Designing a minibinder against a YgjP-like metallopeptidase domain

A tryptophan on a beta strand stands out in this binding site, which also includes hydrophobic side chains, loop backbone and charged helices. The target is a YgjP-like metallopeptidase domain-containing protein from Gleimia, possibly just one domain of it.

Target sequence: MVDFTLYPSPPVFLRTPVFLRAQPAWWVAGSLVTVADLSTYANQPILFRGRNFKLTADTLYLRDVETLSEEAMQRALGQILKARINAMLPMLNDRFEAEPARISIKRMKTRWGSCRPDRRTLSINLHLVHLADELLEYVLVHEYAHFFARGHGRDFYQLMDQHCPDWKQRRKLLNAAVKG

The 94-residue binder meets it with its second and third helices.

Starting design: GDSDDDDGGGRMLTEEEAEAAFATMKKAVKELKYAEESGDFDKAEALVLQLVKYLRRLKPYVRANRESEPELHITYLEIEIYLSKVVVKLSEAQ

Backbone model:
Amino acid sequence: MVDFTLYPSPPVFLRTPVFLRAQPAWWVAGSLVTVADLSTYANQPILFRGRNFKLTADTLYLRDVETLSEEAMQRALGQILKARINAMLPMLNDRFEAEPARISIKRMKTRWGSCRPDRRTLSINLHLVHLADELLEYVLVHEYAHFFARGHGRDFYQLMDQHCPDWKQRRKLLNAAVKG
Amino acid sequence: GDSDDDDGGGRMLTEEEAEAAFATMKKAVKELKYAEESGDFDKAEALVLQLVKYLRRLKPYVRANRESEPELHITYLEIEIYLSKVVVKLSEAQ
């Protein structure tokens, strides 16, 4: 299992909501959104959808907002992250000429992701749901590279250079997103 | 009624429009840093909301031009991350 280190606890904005003008808002997919009931959705362009949500540029539409528990929100965030990962898989699988047998989404305390190359299993931290697609992609490329390079030697960084040429900048930005 | 603006809104920005929007955002980020450092939280909040609107408008352009203009998404992400931290500070000051 290979990973890279996180801080022991996520920064405050990853534990939504935040309040602007006394209104709650959430960071989802690198955007500041409000939450509305799915029944109020009309014709706004949809960035990601699933069975129980629609995400637009400024709104996350969910079922039963009036009774939304923290657990239900975390489940919705997991579904959103899964949809975003699934949208990236065809390109990643093609670029690496490999695919994971399983991708698990978990609340991880010390890492953004991990790879079991013998089982071709990836684990991805739920808190990536708050971050932009480019940072999520960086983490996925990092974990895919471990199908071919077990450590962080030259062969690993050559794969990163090939599949995510700006990975150094993305790593710096990902670290900045969690530090403060 | 029927007009050439089509009420569909949200058409993809041109290169010129995106460049102007980034220039405006960079200027607003400098103003936001000063407002934050000065404790002018009302001004900081207004600038954050303005910047969020610019980021939303730019996102399709940045995504579509990721390979041809790779520096744009890095700049976009830098502003986005900075905003996310400022929003936390403003929220805590409520």
């Amino acid at each position: 299992m290979v990973d890279f280190t996180l801080y022991p606890s996520p920064p405050v904005f990853l534990r939504t909501p935040v309040f602007l003008r006394a209104q709650p808002a959430w960071w989802v997919a690198g955007s500041l959104v409000t939450v509305a009931d799915l029944s109020t959705y009309a014709n706004q362009p949809i960035l990601f959808r699933g069975r129980n949500f629609k995400l637009t540029a400024d709104t996350l539409y969910l079922r039963d907002v009036e009774t939304l528990s923290e657990e239900a929100m975390q489940r919705a965030l997991g579904q959103i992250l899964k949809a975003r990962i699934n949208a990236m898989l065809p390109m990643l699988n093609d670029r690496f000429e490999a695919e994971p047998a399983r991708i698990s989404i978990k609340r991880m305390k010390t890492r953004w992701g991990s790879c079991r190359p013998d089982r071709r299993t990836l684990s991805i931290n739920l808190h990536l749901v708050h971050l932009a697609d480019e940072l999520l992609e960086y983490v996925l490329v990092h974990e895919y590279a471990h199908f071919f390079a077990r450590g962080h030697g030259r062969d690993f960084y050559q794969l990163m250079d090939q599949h995510c040429p700006d990975w150094k900048q993305r790593r710096k930005l990902l670290n900045a997103a969690v530090k403060g | 009624g029927d007009s050439d603006d089509d009420d569909g809104g949200g058409r993809m920005l041109t290169e010129e429009e995106a460049e102007a929007a980034f220039a405006t955002m960079k200027k607003a980020v400098k103003e936001l840093k000063y407002a934050e450092e000065s404790g002018d939280f009302d001004k900081a909040e207004a600038l954050v909301l303005q910047l969020v609107k610019y980021l939303r408008r730019l996102k399709p352009y940045v995504r579509a031009n990721r390979e041809s203009e790779p520096e744009l998404h890095i700049t976009y992400l830098e502003i986005e991350i900075y905003l996310s931290k400022v929003v936390v500070k403003l929220s805590e000051a409520q």

All structures and changes in binding described here come from computation, not from experiment. Each design is made from the current lead, initially the starting design, and compared with it. Mutations are always in the binder.

1. What does Y54K do in helix 2, where Tyr54 has no steady contact with the target? Result: The design ranks about the same and is not kept. Lysine makes no steady contact either, so the position probably lies outside the interface.

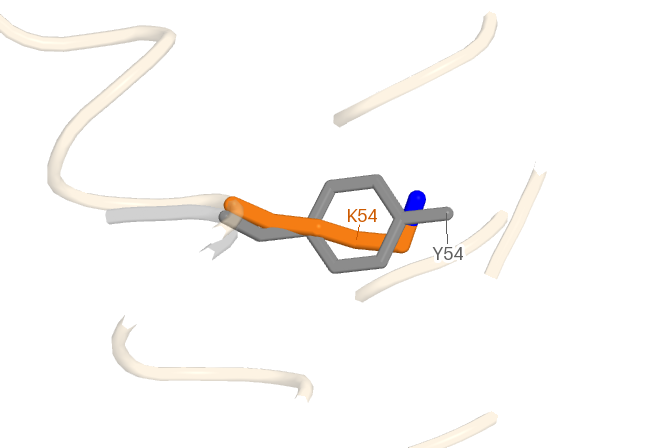
Y54K, with the old side chain gray and the new one orange; target residues, blue in close-ups, are too distant to appear. These views use one predicted model apiece and draw its polar contacts as dashes; the text follows the consensus of the predictions, so the two can differ.

2. Loop residue Gly10 also lacks a steady target partner. How does G10Y fare? Result: It is predicted to be harmless, but the current lead stays. The added ring finds no lasting contact, which likely explains the tie.

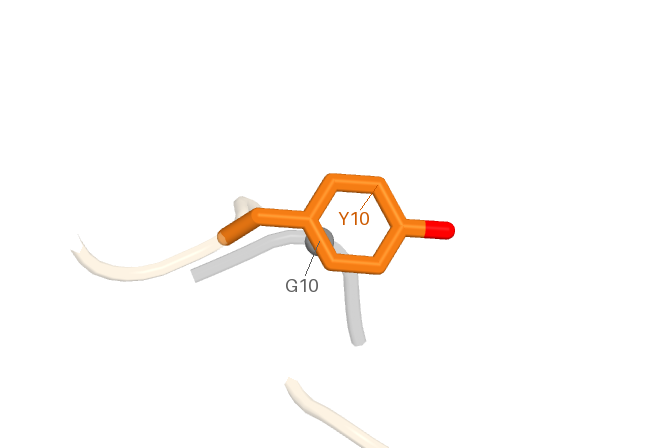
G10Y, with no target residue near enough to draw.

3. Glu80 in helix 3 rests against the target's loop residue Gly30. What follows from E80Q? Result: The rank hardly moves, and glutamate stays. Glutamine keeps the contact and adds a hydrogen bond to the Gly30 backbone, suggesting that the negative charge is dispensable.

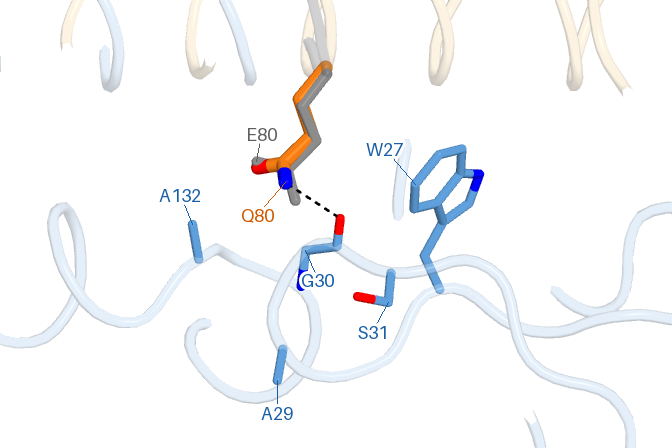
E80Q beside target Trp27, Ala29, Gly30 and Ser31.

4. Arg66 in helix 2 forms a salt bridge with target Glu137 and lies near target Arg170. Ser91 in helix 3 touches target Val18 and Phe19, hydrogen bonding to the latter's backbone. What about R66K+S91N? Result: It ranks far lower and is dropped. Lysine loses the bridge but remains near the like charge, while asparagine keeps the hydrogen bond but loses the Phe19 packing. Either mutation could be responsible.

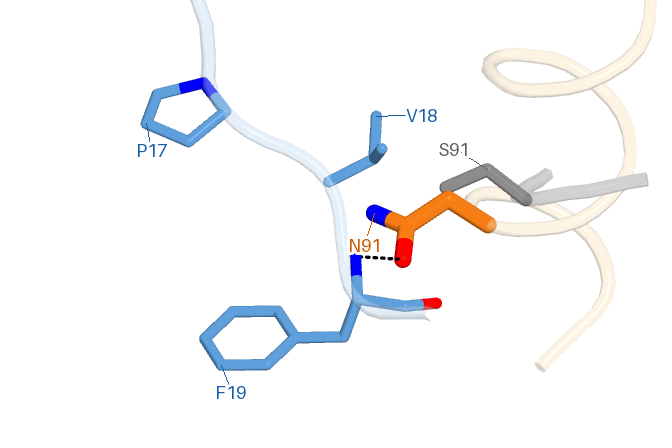
S91N beside target Pro17, Val18 and Phe19.

5. Leu77 in helix 3 lies against the target's helical residues Glu134 and Leu173. How does L77Y rank? Result: Far lower, so leucine stays. Tyrosine keeps both partners, reaches target Ala132 and hydrogen bonds to Glu134, but binder Ile74 loses Leu173. The larger, more polar side chain may disturb neighboring packing.

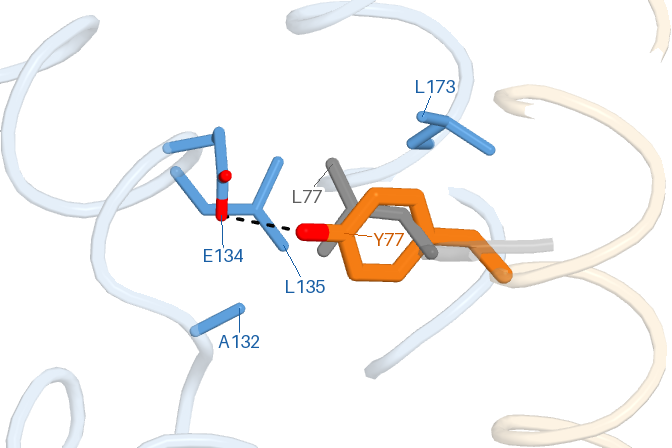
L77Y among target Ala132, Glu134, Leu135 and Leu173.

6. In helix 3, Glu80 touches target Gly30 and Leu90 touches target Leu20. What is the effect of E80I+L90E? Result: The pair is predicted to be very harmful and is discarded. Isoleucine still meets Gly30, glutamate has no steady partner, and binder Lys59 loses its hydrogen bond to the target's Ala29 backbone. Lost polarity at 80 or added charge near a hydrophobic strand could each contribute.

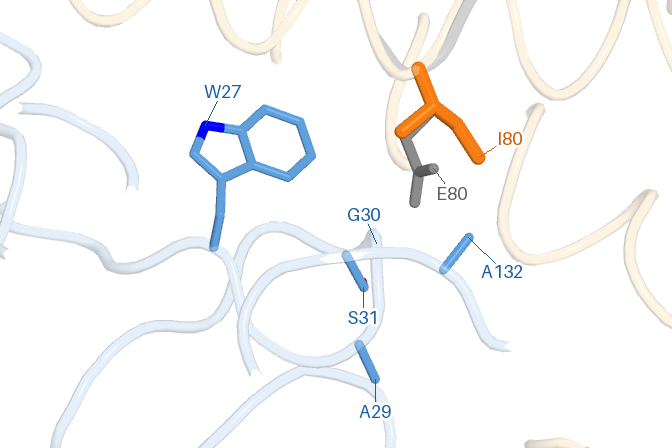
E80I near target Ala29, Gly30, Ser31 and Ala132.

7. Arg66 pairs with target Glu137, while Lys85 in helix 3 touches target Ala177 and hydrogen bonds to the backbone of target Ala176. What does R66Y+K85L do? Result: It ranks about level and is not adopted. Tyrosine hydrogen bonds to target Asp166 and Arg170, whereas leucine only grazes the target. The new bonds may offset the lost ones.

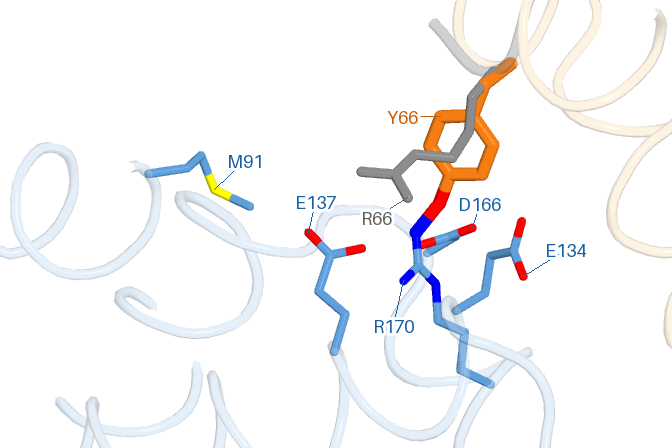
R66Y near target Glu137, Asp166 and Arg170.

8. In helix 2, Glu45 engages target Arg21 through packing, a salt bridge and a backbone hydrogen bond, and Val48 brushes target Leu20. How does E45V+V48K fare? Result: It ranks much lower and is rejected. The binder can no longer be placed reliably, so new contacts cannot be read. Removing an acid and adding a positive charge near Arg21 are both plausible causes.

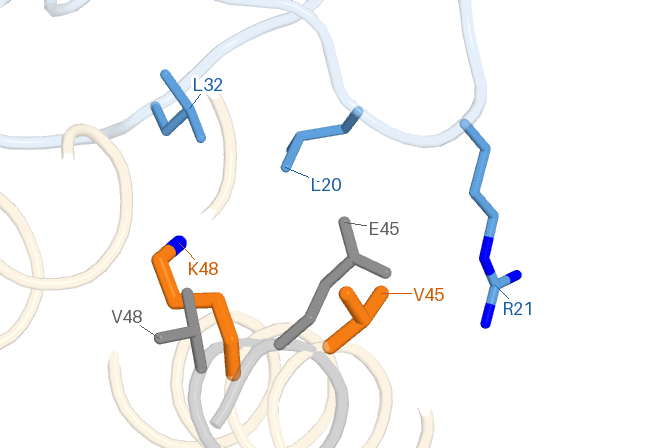
E45V+V48K with target Leu20, Arg21 and Leu32.

9. Leu77 meets target Glu134 and Leu173, and Leu83, also in helix 3, leans on the target's tryptophan, Trp27. What comes of L77M+L83F? Result: The design ranks far lower, and both leucines stay. The replacements keep those partners and methionine adds target Leu135, but binder Ile74 loses Leu173. Extra length or bulk may shift the helix, though neither mutation is isolated.

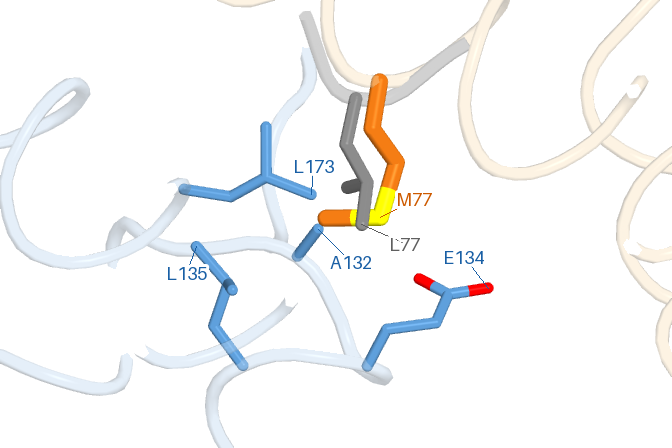
L77M among target Ala132, Glu134, Leu135 and Leu173.

10. What if L83W alone replaces the leucine against target Trp27? Result: This is predicted to be strongly harmful and is set aside. The new ring touches target Trp27 and Leu32, while binder Glu80 and Leu90 lose their packing partners. Tryptophan may be too bulky to let the helix settle.

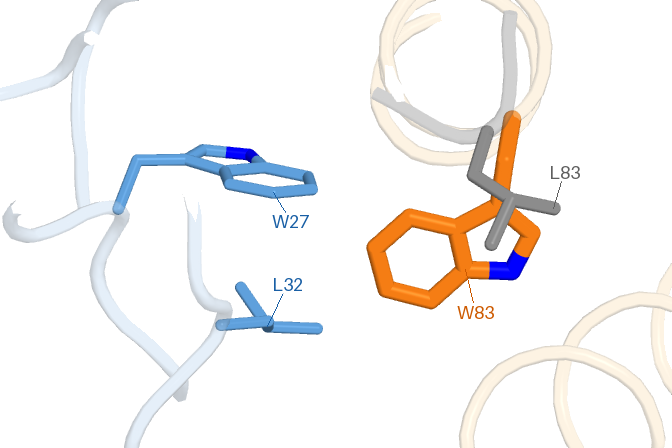
L83W beside target Trp27 and Leu32.

11. Ile74 in helix 3 contacts target Gln169 and Leu173, and Leu83 contacts target Trp27. Where does I74L+L83M rank? Result: Far below the current lead, which stands. Leu74 keeps only Gln169, Met83 still meets Trp27, and binder Arg56 loses its hydrogen bond to the target's Leu32 backbone. Since both positions remain hydrophobic, shape probably matters at one or both.

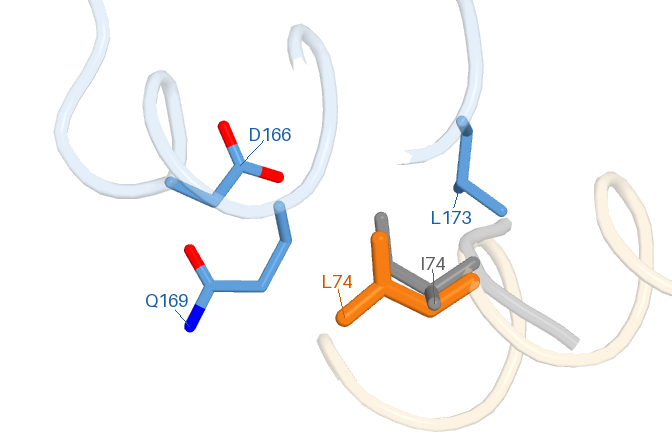
I74L near target Asp166, Gln169 and Leu173.

12. Ser84 in helix 3 sits against target Phe13 and Trp27. What does S84M do? Result: It ranks higher and becomes the current lead. Methionine lies against target Trp27 and Gly30, and a longer nonpolar side chain plausibly suits this aromatic surface. Nearby, binder Lys85 gains target Val12, and binder Val88 and Glu92 gain target Arg15, although packing against target Phe13 and Phe19 is lost, as is binder Leu90's contact.

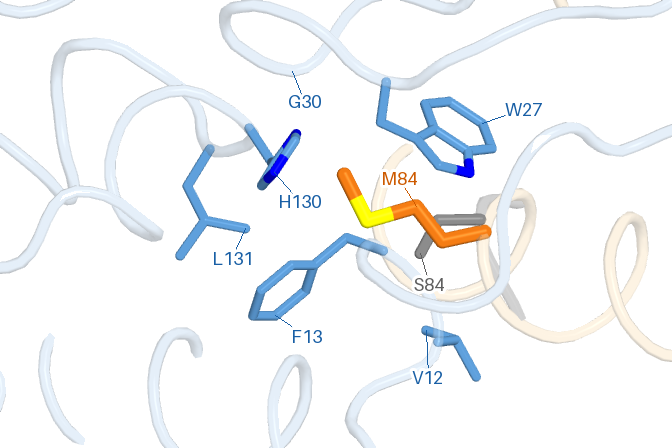
S84M among target Val12, Phe13, Trp27 and Gly30.

13. Gly10 has no steady partner, and His73 in helix 3 hydrogen bonds to target Asp166. How does G10Y+H73V fare? Result: The pair is predicted to be helpful and joins S84M in the current lead. Tyrosine now touches target Pro45 and Leu47, and valine meets target Glu134. Binder Arg63 trades its salt bridge with target Asp133 for bridges with Glu134 and Glu137. G10Y alone was neutral earlier, which hints at a role for valine, but H73V is never tested separately.

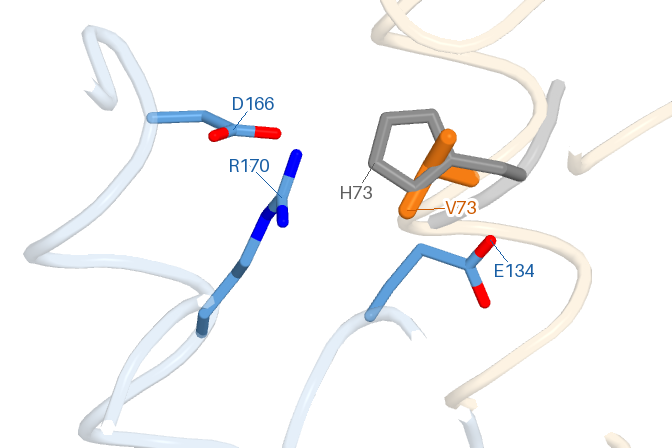
H73V near target Glu134, Asp166 and Arg170.

14. Glu67 in helix 2 forms a salt bridge with target Arg95. What happens with E67Q? Result: The rank is essentially unchanged, and glutamate is retained. Glutamine only skims Arg95, so the bridge probably contributes little.

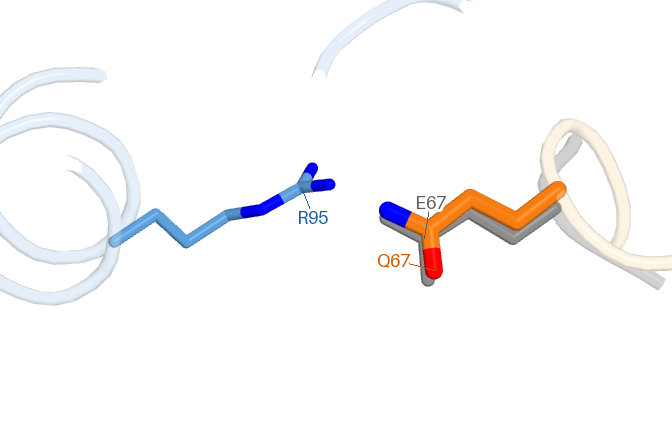
E67Q beside target Arg95.

15. Ser91 now touches target Val18 and hydrogen bonds to the backbone of target Phe19. How does S91F compare? Result: It ranks lower and is not kept. Phenylalanine rests on Phe19, but the hydrogen bond and the Val18 contact disappear. A small polar side chain seems better suited to this strand.

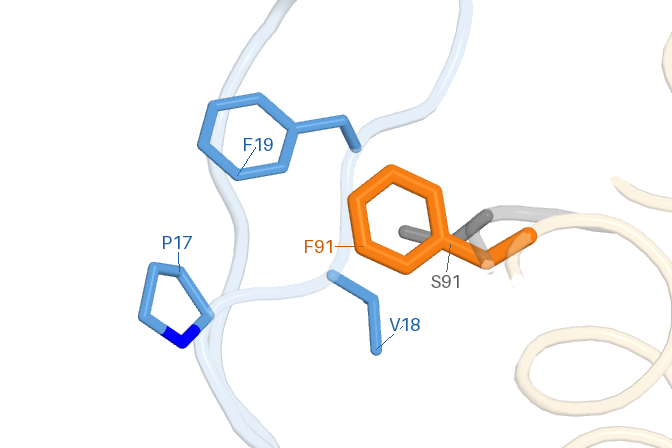
S91F beside target Pro17, Val18 and Phe19.

16. Glu80 still lies against target Gly30. What does shortening it with E80S do? Result: The mutation is predicted to be harmless, though it is not carried forward. Serine hydrogen bonds to the Gly30 backbone, as glutamine did, suggesting that polar residues of different sizes fit here.

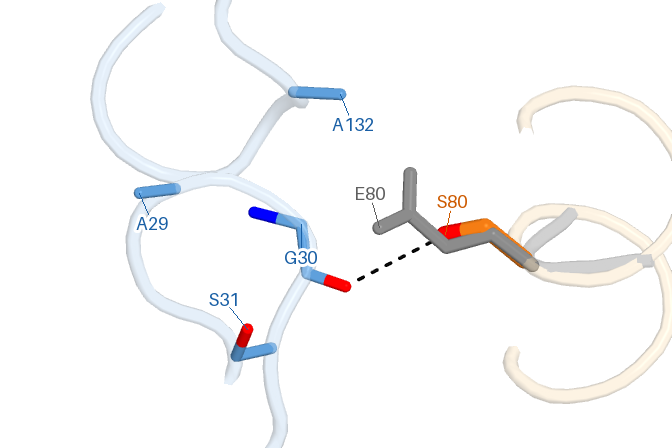
E80S near target Ala29, Gly30, Ser31 and Ala132.

17. Arg56 in helix 2 hydrogen bonds to the backbone of target Leu32 and touches target Asp58. What is the effect of R56Y? Result: It is predicted to be harmful, so arginine stays. Tyrosine exchanges both contacts for packing against target Ala57, probably a poor substitute for a backbone bond and a positive charge near an acid.

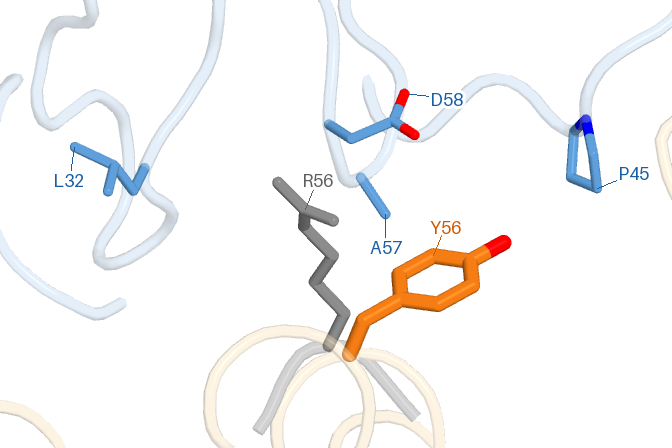
R56Y near target Leu32, Pro45, Ala57 and Asp58.

The best design overall is design 13, which carries G10Y+H73V+S84M. It ranks far higher than the start, and its interface is predicted with confidence.

Final design: GDSDDDDGGYRMLTEEEAEAAFATMKKAVKELKYAEESGDFDKAEALVLQLVKYLRRLKPYVRANRESEPELVITYLEIEIYLMKVVVKLSEAQ

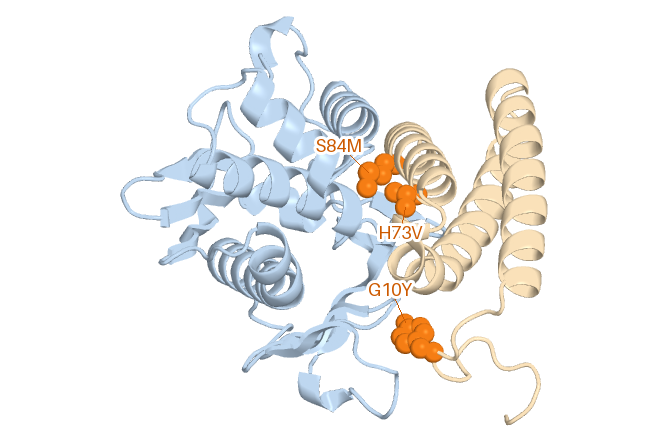
The final complex, with the target pale blue, the binder pale orange and side chains that differ from the start as orange spheres.

The predictions favor a closely fitted hydrophobic face on binder helix 3: methionine at 84 against target Trp27, Ile74, Leu77 and Ile81 around target Leu173, and Val87 on the target's strands. They also favor keeping leucine at 83, and valine at 73 together with tyrosine at 10.

Around that face, they favor polar binder residues that reach the target's backbone: Glu45 at Arg21, Arg56 at Leu32 and Ser91 at Phe19, although Glu45 is changed only as part of a pair. Binder Arg63 and Arg66 complement the target's acidic helix, while the charges at binder positions 67 and 80 appear optional.

The predictions argue against large aromatics at binder positions 56, 77, 83 and 91, even when they add contacts. Paired mutations also suggest caution with positive charge near target Arg21, and with even conservative hydrophobic swaps at binder positions 74 and 83.